The target was sulfur reduction protein DsrE from Sulfobacillus.

Target sequence: MAKLLVLIVSGPNDPAKVKAGLGFSIVSQQSEQVDDVKICFFADGVEVLAPGAIQPFESLIHKVQELGIFTMACQLHAEQKHLDDVIRKEQPTIDLHYVGEDLVKALTEGYQFVSF

Starting minibinder: NDREDEVIDRLKGFDDKEGLARLLELLLEILEESDDDNDWLIRFLESMLDAVESGMGQYESFINQIKWIIDNVDDDDVRERLIDAIEDFLDDN

A model of the two together, with the target as the first chain:
Amino acid sequence: MAKLLVLIVSGPNDPAKVKAGLGFSIVSQQSEQVDDVKICFFADGVEVLAPGAIQPFESLIHKVQELGIFTMACQLHAEQKHLDDVIRKEQPTIDLHYVGEDLVKALTEGYQFVSF
Amino acid sequence: NDREDEVIDRLKGFDDKEGLARLLELLLEILEESDDDNDWLIRFLESMLDAVESGMGQYESFINQIKWIIDNVDDDDVRERLIDAIEDFLDDN
Repeated sequence: MAKLLVLIVSGPNDPAKVKAGLGFSIVSQQSEQVDDVKICFFADGVEVLAPGAIQPFESLIHKVQELGIFTMACQLHAEQKHLDDVIRKEQPTIDLHYVGEDLVKALTEGYQFVSF
Repeated sequence: NDREDEVIDRLKGFDDKEGLARLLELLLEILEESDDDNDWLIRFLESMLDAVESGMGQYESFINQIKWIIDNVDDDDVRERLIDAIEDFLDDN
């Protein structure tokens, strides 16, 4: 069945797209037609995880955690935005690292990429 | 908790993803055996194990997530069993 990697590339200034990506991840993880869902906060999407920006998305992120959806965030983009330390401290359930190899690995393992 | 912090620090130095997968299986057994409602922590830990076995994620991030799991268990006895299991694992490996 399908395996999904959901890239959240939109930042908190476009909350409809961020919520759509998180919501689609939740619906997909609950579908019998989807074997696995992973989430990656990428590019401007890492800003979603910052204190002061995350509040509109907290219920969706909590649901993501409750469903056991593996969630990572790009350390390079977080560093460029000076958010890496605070995200690592405040969001321990999100795997903050240099995600490039993991994204390539997901591609080779048959994950379909959908970006929001 | 000074003991928890000491055990977590030792685990950061262990730096062995294959060993980490075995440790995660032990922690999962402890949570599954508990009478507490830990279903969401179990699913979170299962997600970690799957990622480790797939070669994804960062070792130190997984250790931070283990600390988060320990901090979010409500039952003090279960928390102590998790810490005991990590310490015993490190002593044996």

All structures and binding changes described here were computed predictions, not measurements.

## D50R

The predicted annotation for D50R was affinity-neutral. Asp50, on binder helix 3, formed a salt bridge with target Lys38 but sat near the like-charged target Asp36. Arginine paired with Asp36 instead. With both charges on offer, the target apparently accepted either partner. The starting design remained the running best.

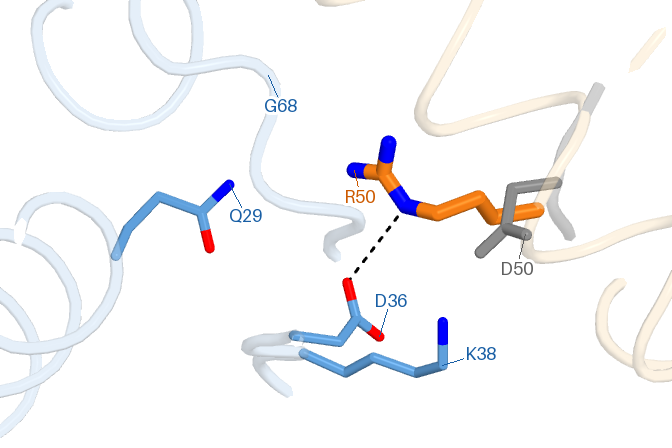
D50R beside target Asp36 and Lys38, with the old side chain gray, the new one orange and target residues blue. These views use one predicted model apiece and draw its polar contacts as dashes; some don't hold up in repeat predictions, and the text doesn't count them.

## F44A and G57H

In the predictions, the F44A/G57H mutant looked like a large step backward. Binder Phe44 had rested against target Thr93, while the backbone of Gly57, in a binder loop, hydrogen-bonded to target Asp102. The mutant could not be placed reliably on the target, and neither change could be blamed alone.

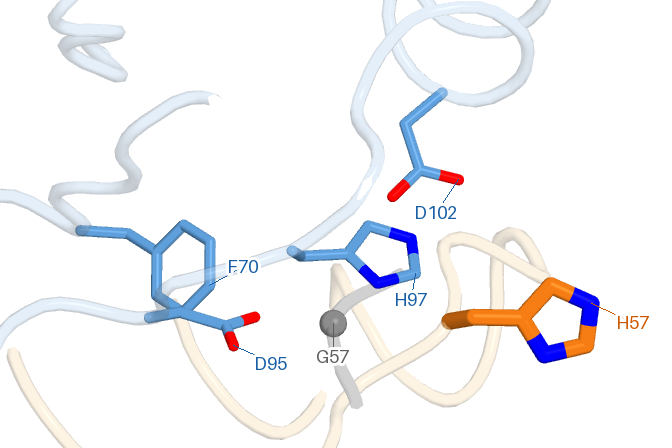
G57H near target Phe70, Asp95, His97 and Asp102.

## S61G

For S61G, predicted binding deteriorated. Ser61, on binder helix 4, had hydrogen-bonded to target Asp95 and the backbone of target Leu96. Glycine, lacking a hydroxyl, only grazed target Pro92 and Asp95, and binder Ser47 also lost a hydrogen bond. The serine probably anchored the helix to this target strand.

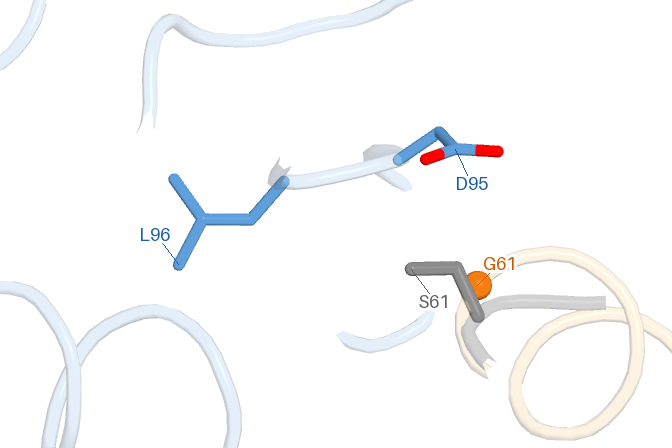
S61G beside target Asp95 and Leu96.

## M56F and Q58S

Introducing M56F and Q58S gave tighter predicted binding. In the binder loop, Phe56 kept methionine's contacts with target Lys38, Asp102, Lys105 and Ala106, and also reached target Phe70. Ser58 kept glutamine's backbone hydrogen bond to target Asp95 and its contact with target His97, adding a side-chain bond to Asp95. Either could have helped, and both entered the running best.

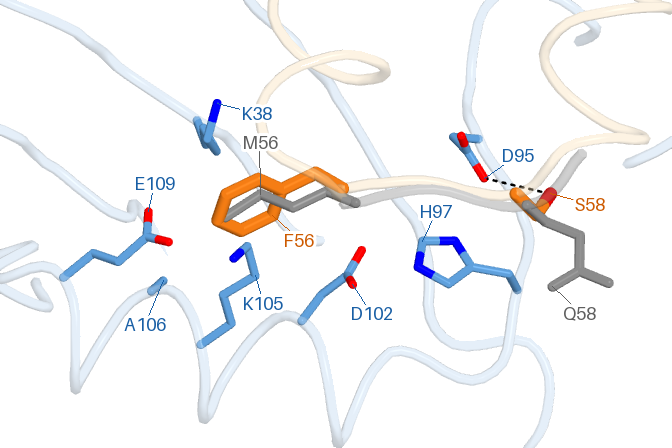
M56F and Q58S among target Lys38, Asp95, His97, Asp102, Lys105 and Ala106.

## S47G

The computed verdict on S47G was a gain. Ser47, on binder helix 3, had hydrogen-bonded to the backbone of target Gly68 and Phe70, whereas glycine hardly met Gly68. However, binder Trp40 gained contact with target Glu66, and binder Phe44 with target Gln65. Removing the side chain may have let the helix settle closer. The change joined the running best.

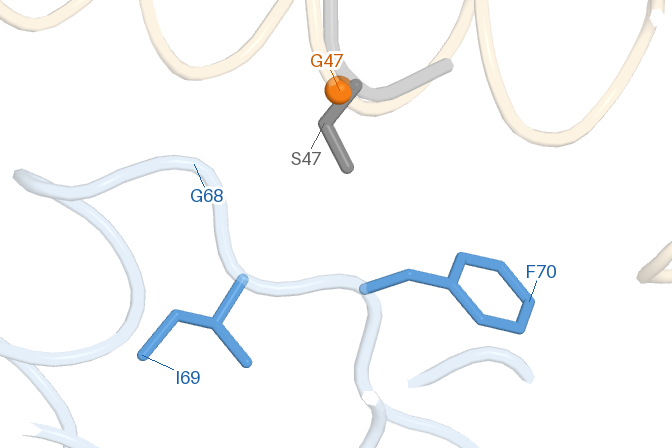
S47G beside target Gly68, Ile69 and Phe70.

## F89H

F89H was annotated as neutral for predicted affinity. Neither residue at this position on binder helix 5 made lasting contact with the target, which probably explained the indifference. Phe89 stayed.

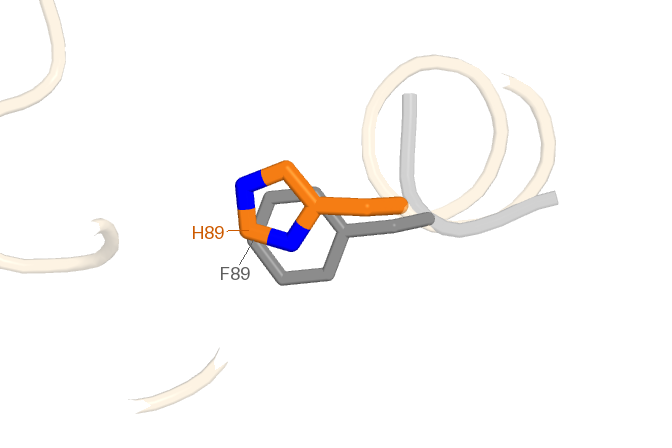
F89H, with no target residue close enough to draw.

## A51V

The A51V mutant looked like a step backward in predicted binding. Valine, like alanine, lay against target Phe70, but binder Phe62 lost that ring and binder Phe44 lost target Gln65. The branched side chain probably propped helix 3 away from a snug fit.

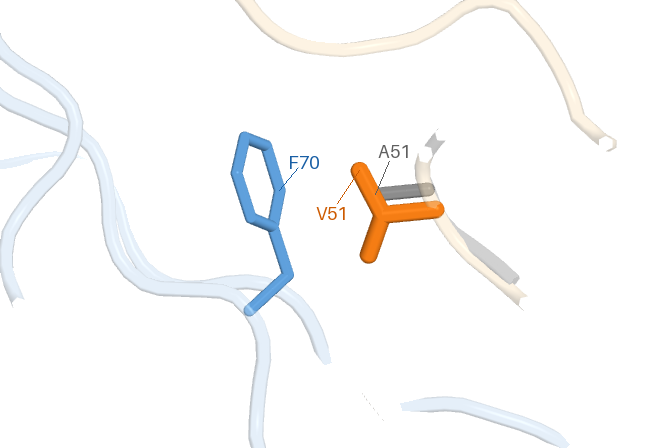
A51V against target Phe70.

## S54Y and G57K

For S54Y with G57K, predicted binding deteriorated sharply. Binder Ser54 and Gly57 had made backbone hydrogen bonds to target Lys105 and Asp102, respectively. No dependable binding arrangement emerged for the mutant. Crowding around the loop was plausible, though either larger side chain could have caused it.

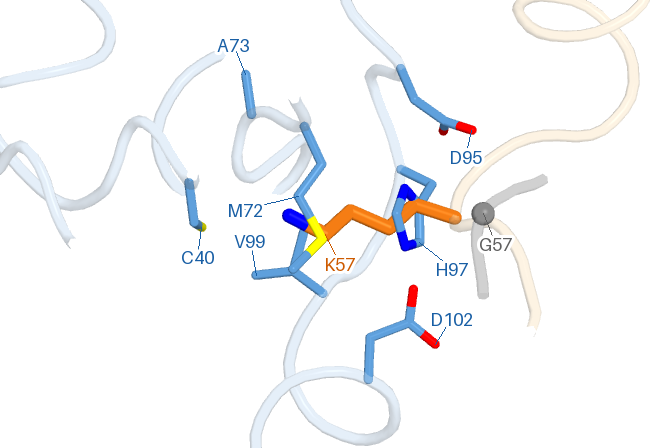
G57K, with the mutant laid onto the earlier design's pose, near target Asp95, His97, Val99 and Asp102.

## R43I

Introducing R43I gave looser predicted binding. Arg43, on binder helix 3, had hydrogen-bonded to the backbone of target Glu66. Isoleucine lay against target Leu67 instead, and this nonpolar contact apparently could not replace the long, polar arginine.

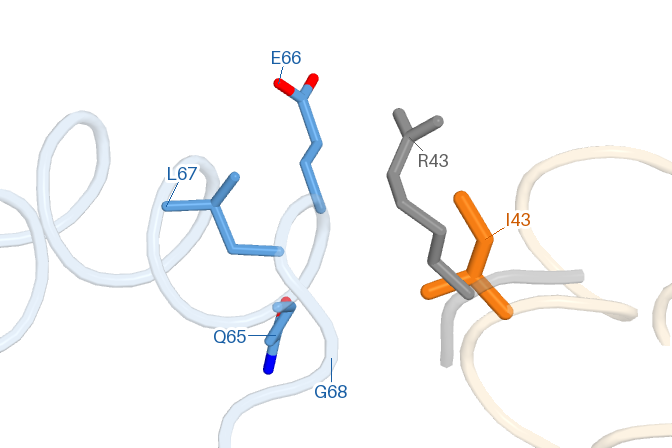
R43I near target Glu66, Leu67 and Gly68.

## R43W

The computed verdict on R43W was a large loss. Tryptophan also gave up binder Arg43's hydrogen bond, and only brushed target Glu66 and Gly68. A broad, rigid ring seemed even less suited than isoleucine to a site that flexible arginine could reach.

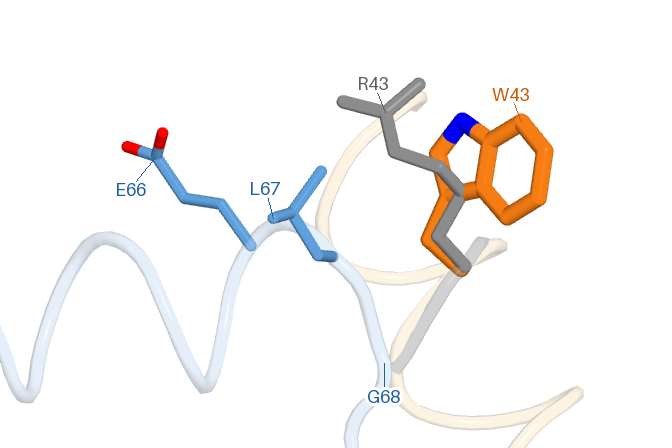
R43W near target Glu66, Leu67 and Gly68.

## D50E and A51G

The predicted annotation for D50E with A51G was affinity-reducing. Binder Glu50 formed a salt bridge with target Lys38, which Asp50 lacked in the running best, but pressed against the like-charged target Asp36. Binder Gly51 nearly lost target Phe70.

Elsewhere, binder Ser54 traded its bond to target Lys105 for one to Lys38, and binder Arg43 and Phe44 each lost a contact. Repulsion, poorer packing or both could have been responsible.

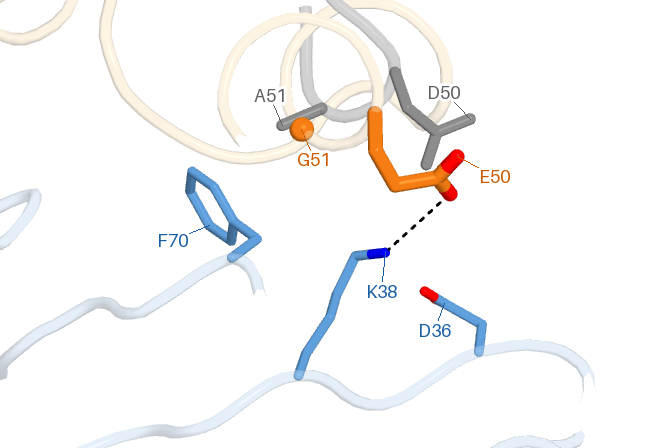
D50E and A51G beside target Asp36, Lys38 and Phe70.

## D50E and F56L

The D50E/F56L mutant looked like a major step backward in the predictions. This time binder Glu50 only skimmed target Lys38 and Tyr111. Binder Leu56 kept target Lys38, Asp102 and Lys105 but lost Phe70 and Ala106, and binder Phe44, Ser54 and Gln65 lost contacts too. Leucine may have underfilled the site, although its effect was not separated from glutamate's.

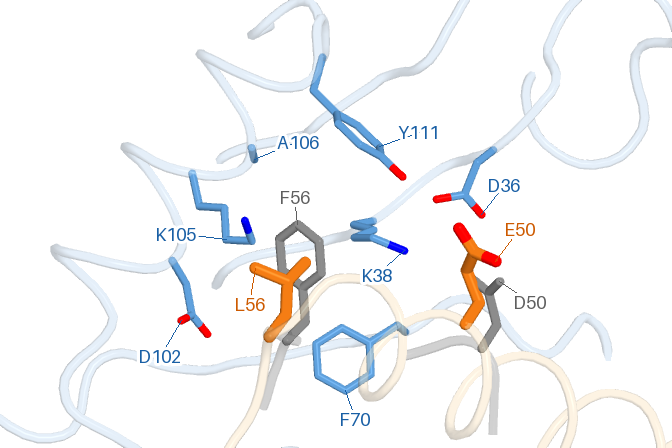
F56L and D50E among target Asp36, Lys38, Phe70, Lys105, Ala106 and Tyr111.

## W40Y

For W40Y, predicted binding persisted about unchanged. Trp40, on binder helix 3, had leaned on target Glu66. Tyrosine added contacts with target His62 and Gln65, including a hydrogen bond to the latter, but binder Arg43 lost its bond to Glu66. The gains and loss may have cancelled, and Trp40 stayed.

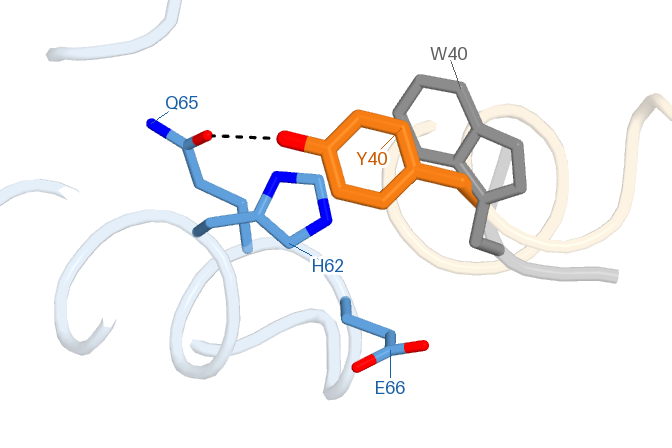
W40Y beside target His62, Gln65 and Glu66.

## G47K

With G47K introduced, predicted binding loosened. Lysine made fuller contact with target Gly68, but binder Trp40 and Phe44 lost the very contacts gained with S47G. This supported the idea that a side chain here held helix 3 off the target.

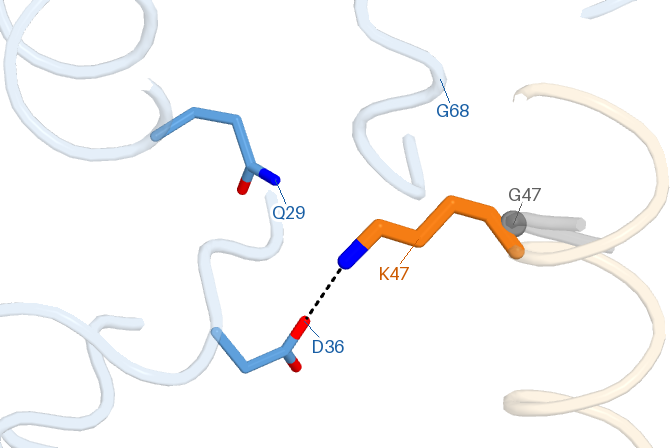
G47K near target Gln29, Asp36 and Gly68.

## F44G and G57L

For F44G with G57L, the computed verdict was a heavy loss. Binder Phe44 had touched target Gln65 and Thr93, and binder Gly57 had bonded to target Asp102, but the mutant's placement was too uncertain to read contacts from. Every replacement of Gly57 had now fared badly, though always alongside another change.

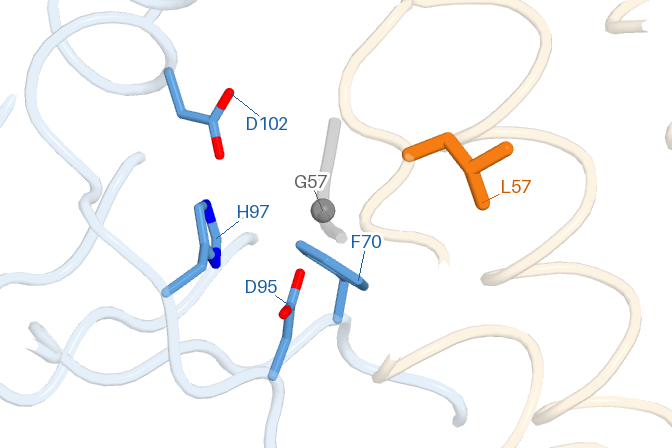
G57L near target Phe70, Asp95, His97 and Asp102.

## E60R

E60R was annotated as affinity-neutral in the predictions. Glu60, on binder helix 4, had only just reached target Arg88. Arginine put like charges together, and binder Gln65 lost a hydrogen bond to the backbone of target Pro92. Neither seemed to matter much, and Glu60 stayed.

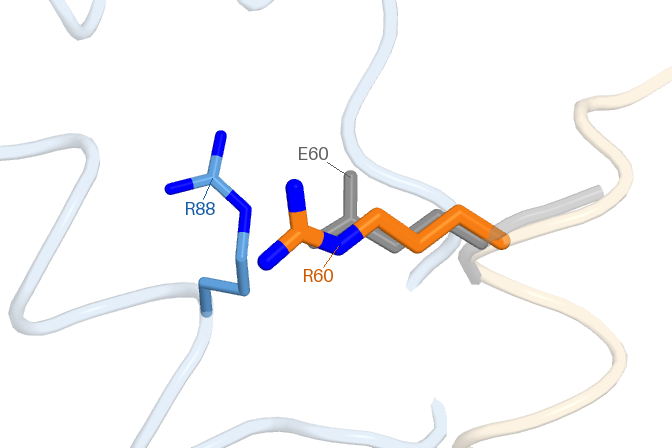
E60R beside target Arg88.

## W40H

The W40H mutant looked like an improvement in predicted binding. The smaller histidine still lay against target Glu66. Binder Asp50 regained its salt bridge with target Lys38, while binder Ser54 lost its bond to target Lys105. These contacts did not clearly explain the gain. The mutant became the running best.

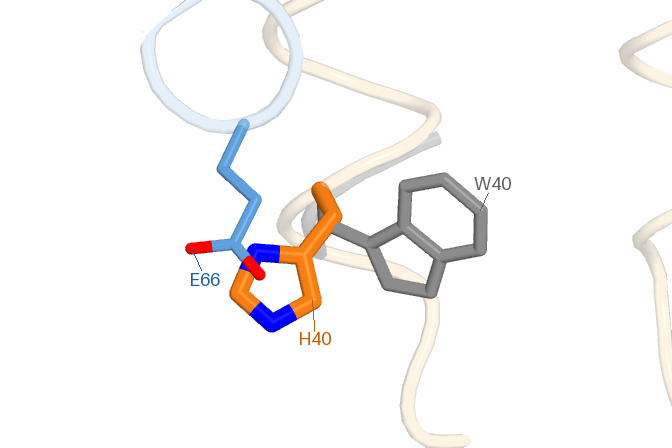
W40H against target Glu66.

## W68H

For W68H, predicted binding weakened. Trp68, on binder helix 4, had covered target Pro92 and Thr93, whereas histidine reached only Thr93. Proline rings pack well against aromatic faces, so the larger side chain probably suited this target loop better.

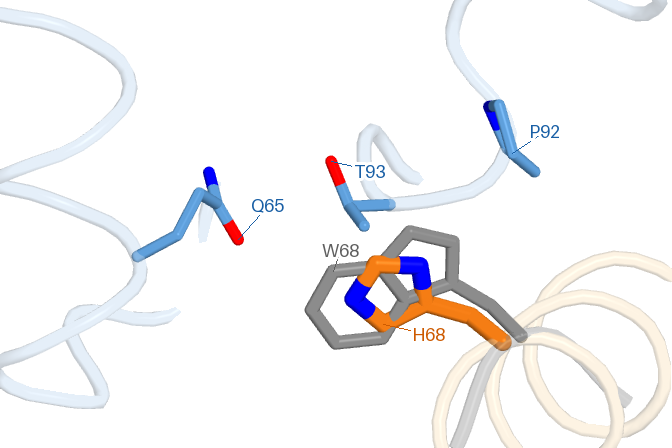
W68H near target Gln65, Pro92 and Thr93.

## L28I

Introducing L28I left predicted binding steady. Neither side chain on binder helix 2 kept contact with the target, so the conservative swap probably had little to disturb. Leu28 stayed.

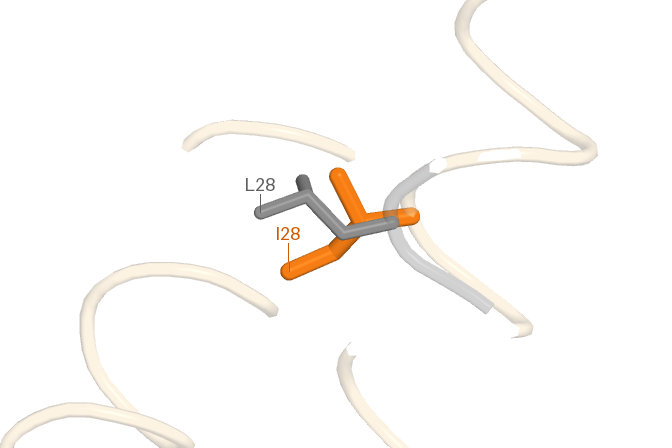
L28I, with no target residue near enough to show.

## What the predictions favored

The overall best design carried W40H, S47G, M56F and Q58S. Its interface was modelled with confidence, and its predicted binding was far better than the starting design's.

Final minibinder: NDREDEVIDRLKGFDDKEGLARLLELLLEILEESDDDNDHLIRFLEGMLDAVESGFGSYESFINQIKWIIDNVDDDDVRERLIDAIEDFLDDN

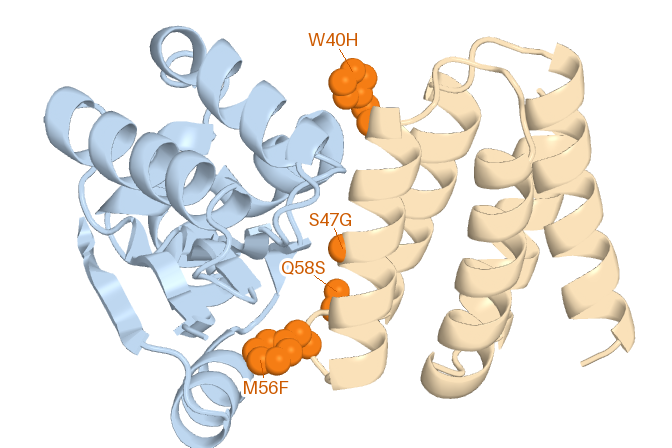
The final complex, with the target pale blue, the binder pale orange and side chains that differ from the start as orange spheres.

The predictions favored nonpolar packing around target Phe70, supplied by binder Ala51, Phe56 and Phe62, with Phe56 also spanning target Lys38, Asp102, Lys105 and Ala106. Target Asp95 suited small hydrogen-bonding side chains, binder Ser58 and Ser61, although the benefits of Phe56 and Ser58 were seen only together. The target's Pro92 and Thr93 loop favored a large aromatic at binder position 68, with binder Phe44 and Gln65 also meeting Thr93.

Along binder helix 3, the preferred residues were histidine at 40 and arginine at 43, both facing target Glu66, and glycine at 47 opposite target Gly68. Position 50 tolerated aspartate or arginine.

The changes to avoid were added bulk at binder positions 47 and 51, hydrophobic replacements for Arg43, loss of the Ser61 hydroxyl and a smaller ring at 68. On the weaker evidence of paired changes, the predictions also favored keeping binder Phe44 and Gly57 and avoiding glutamate at 50.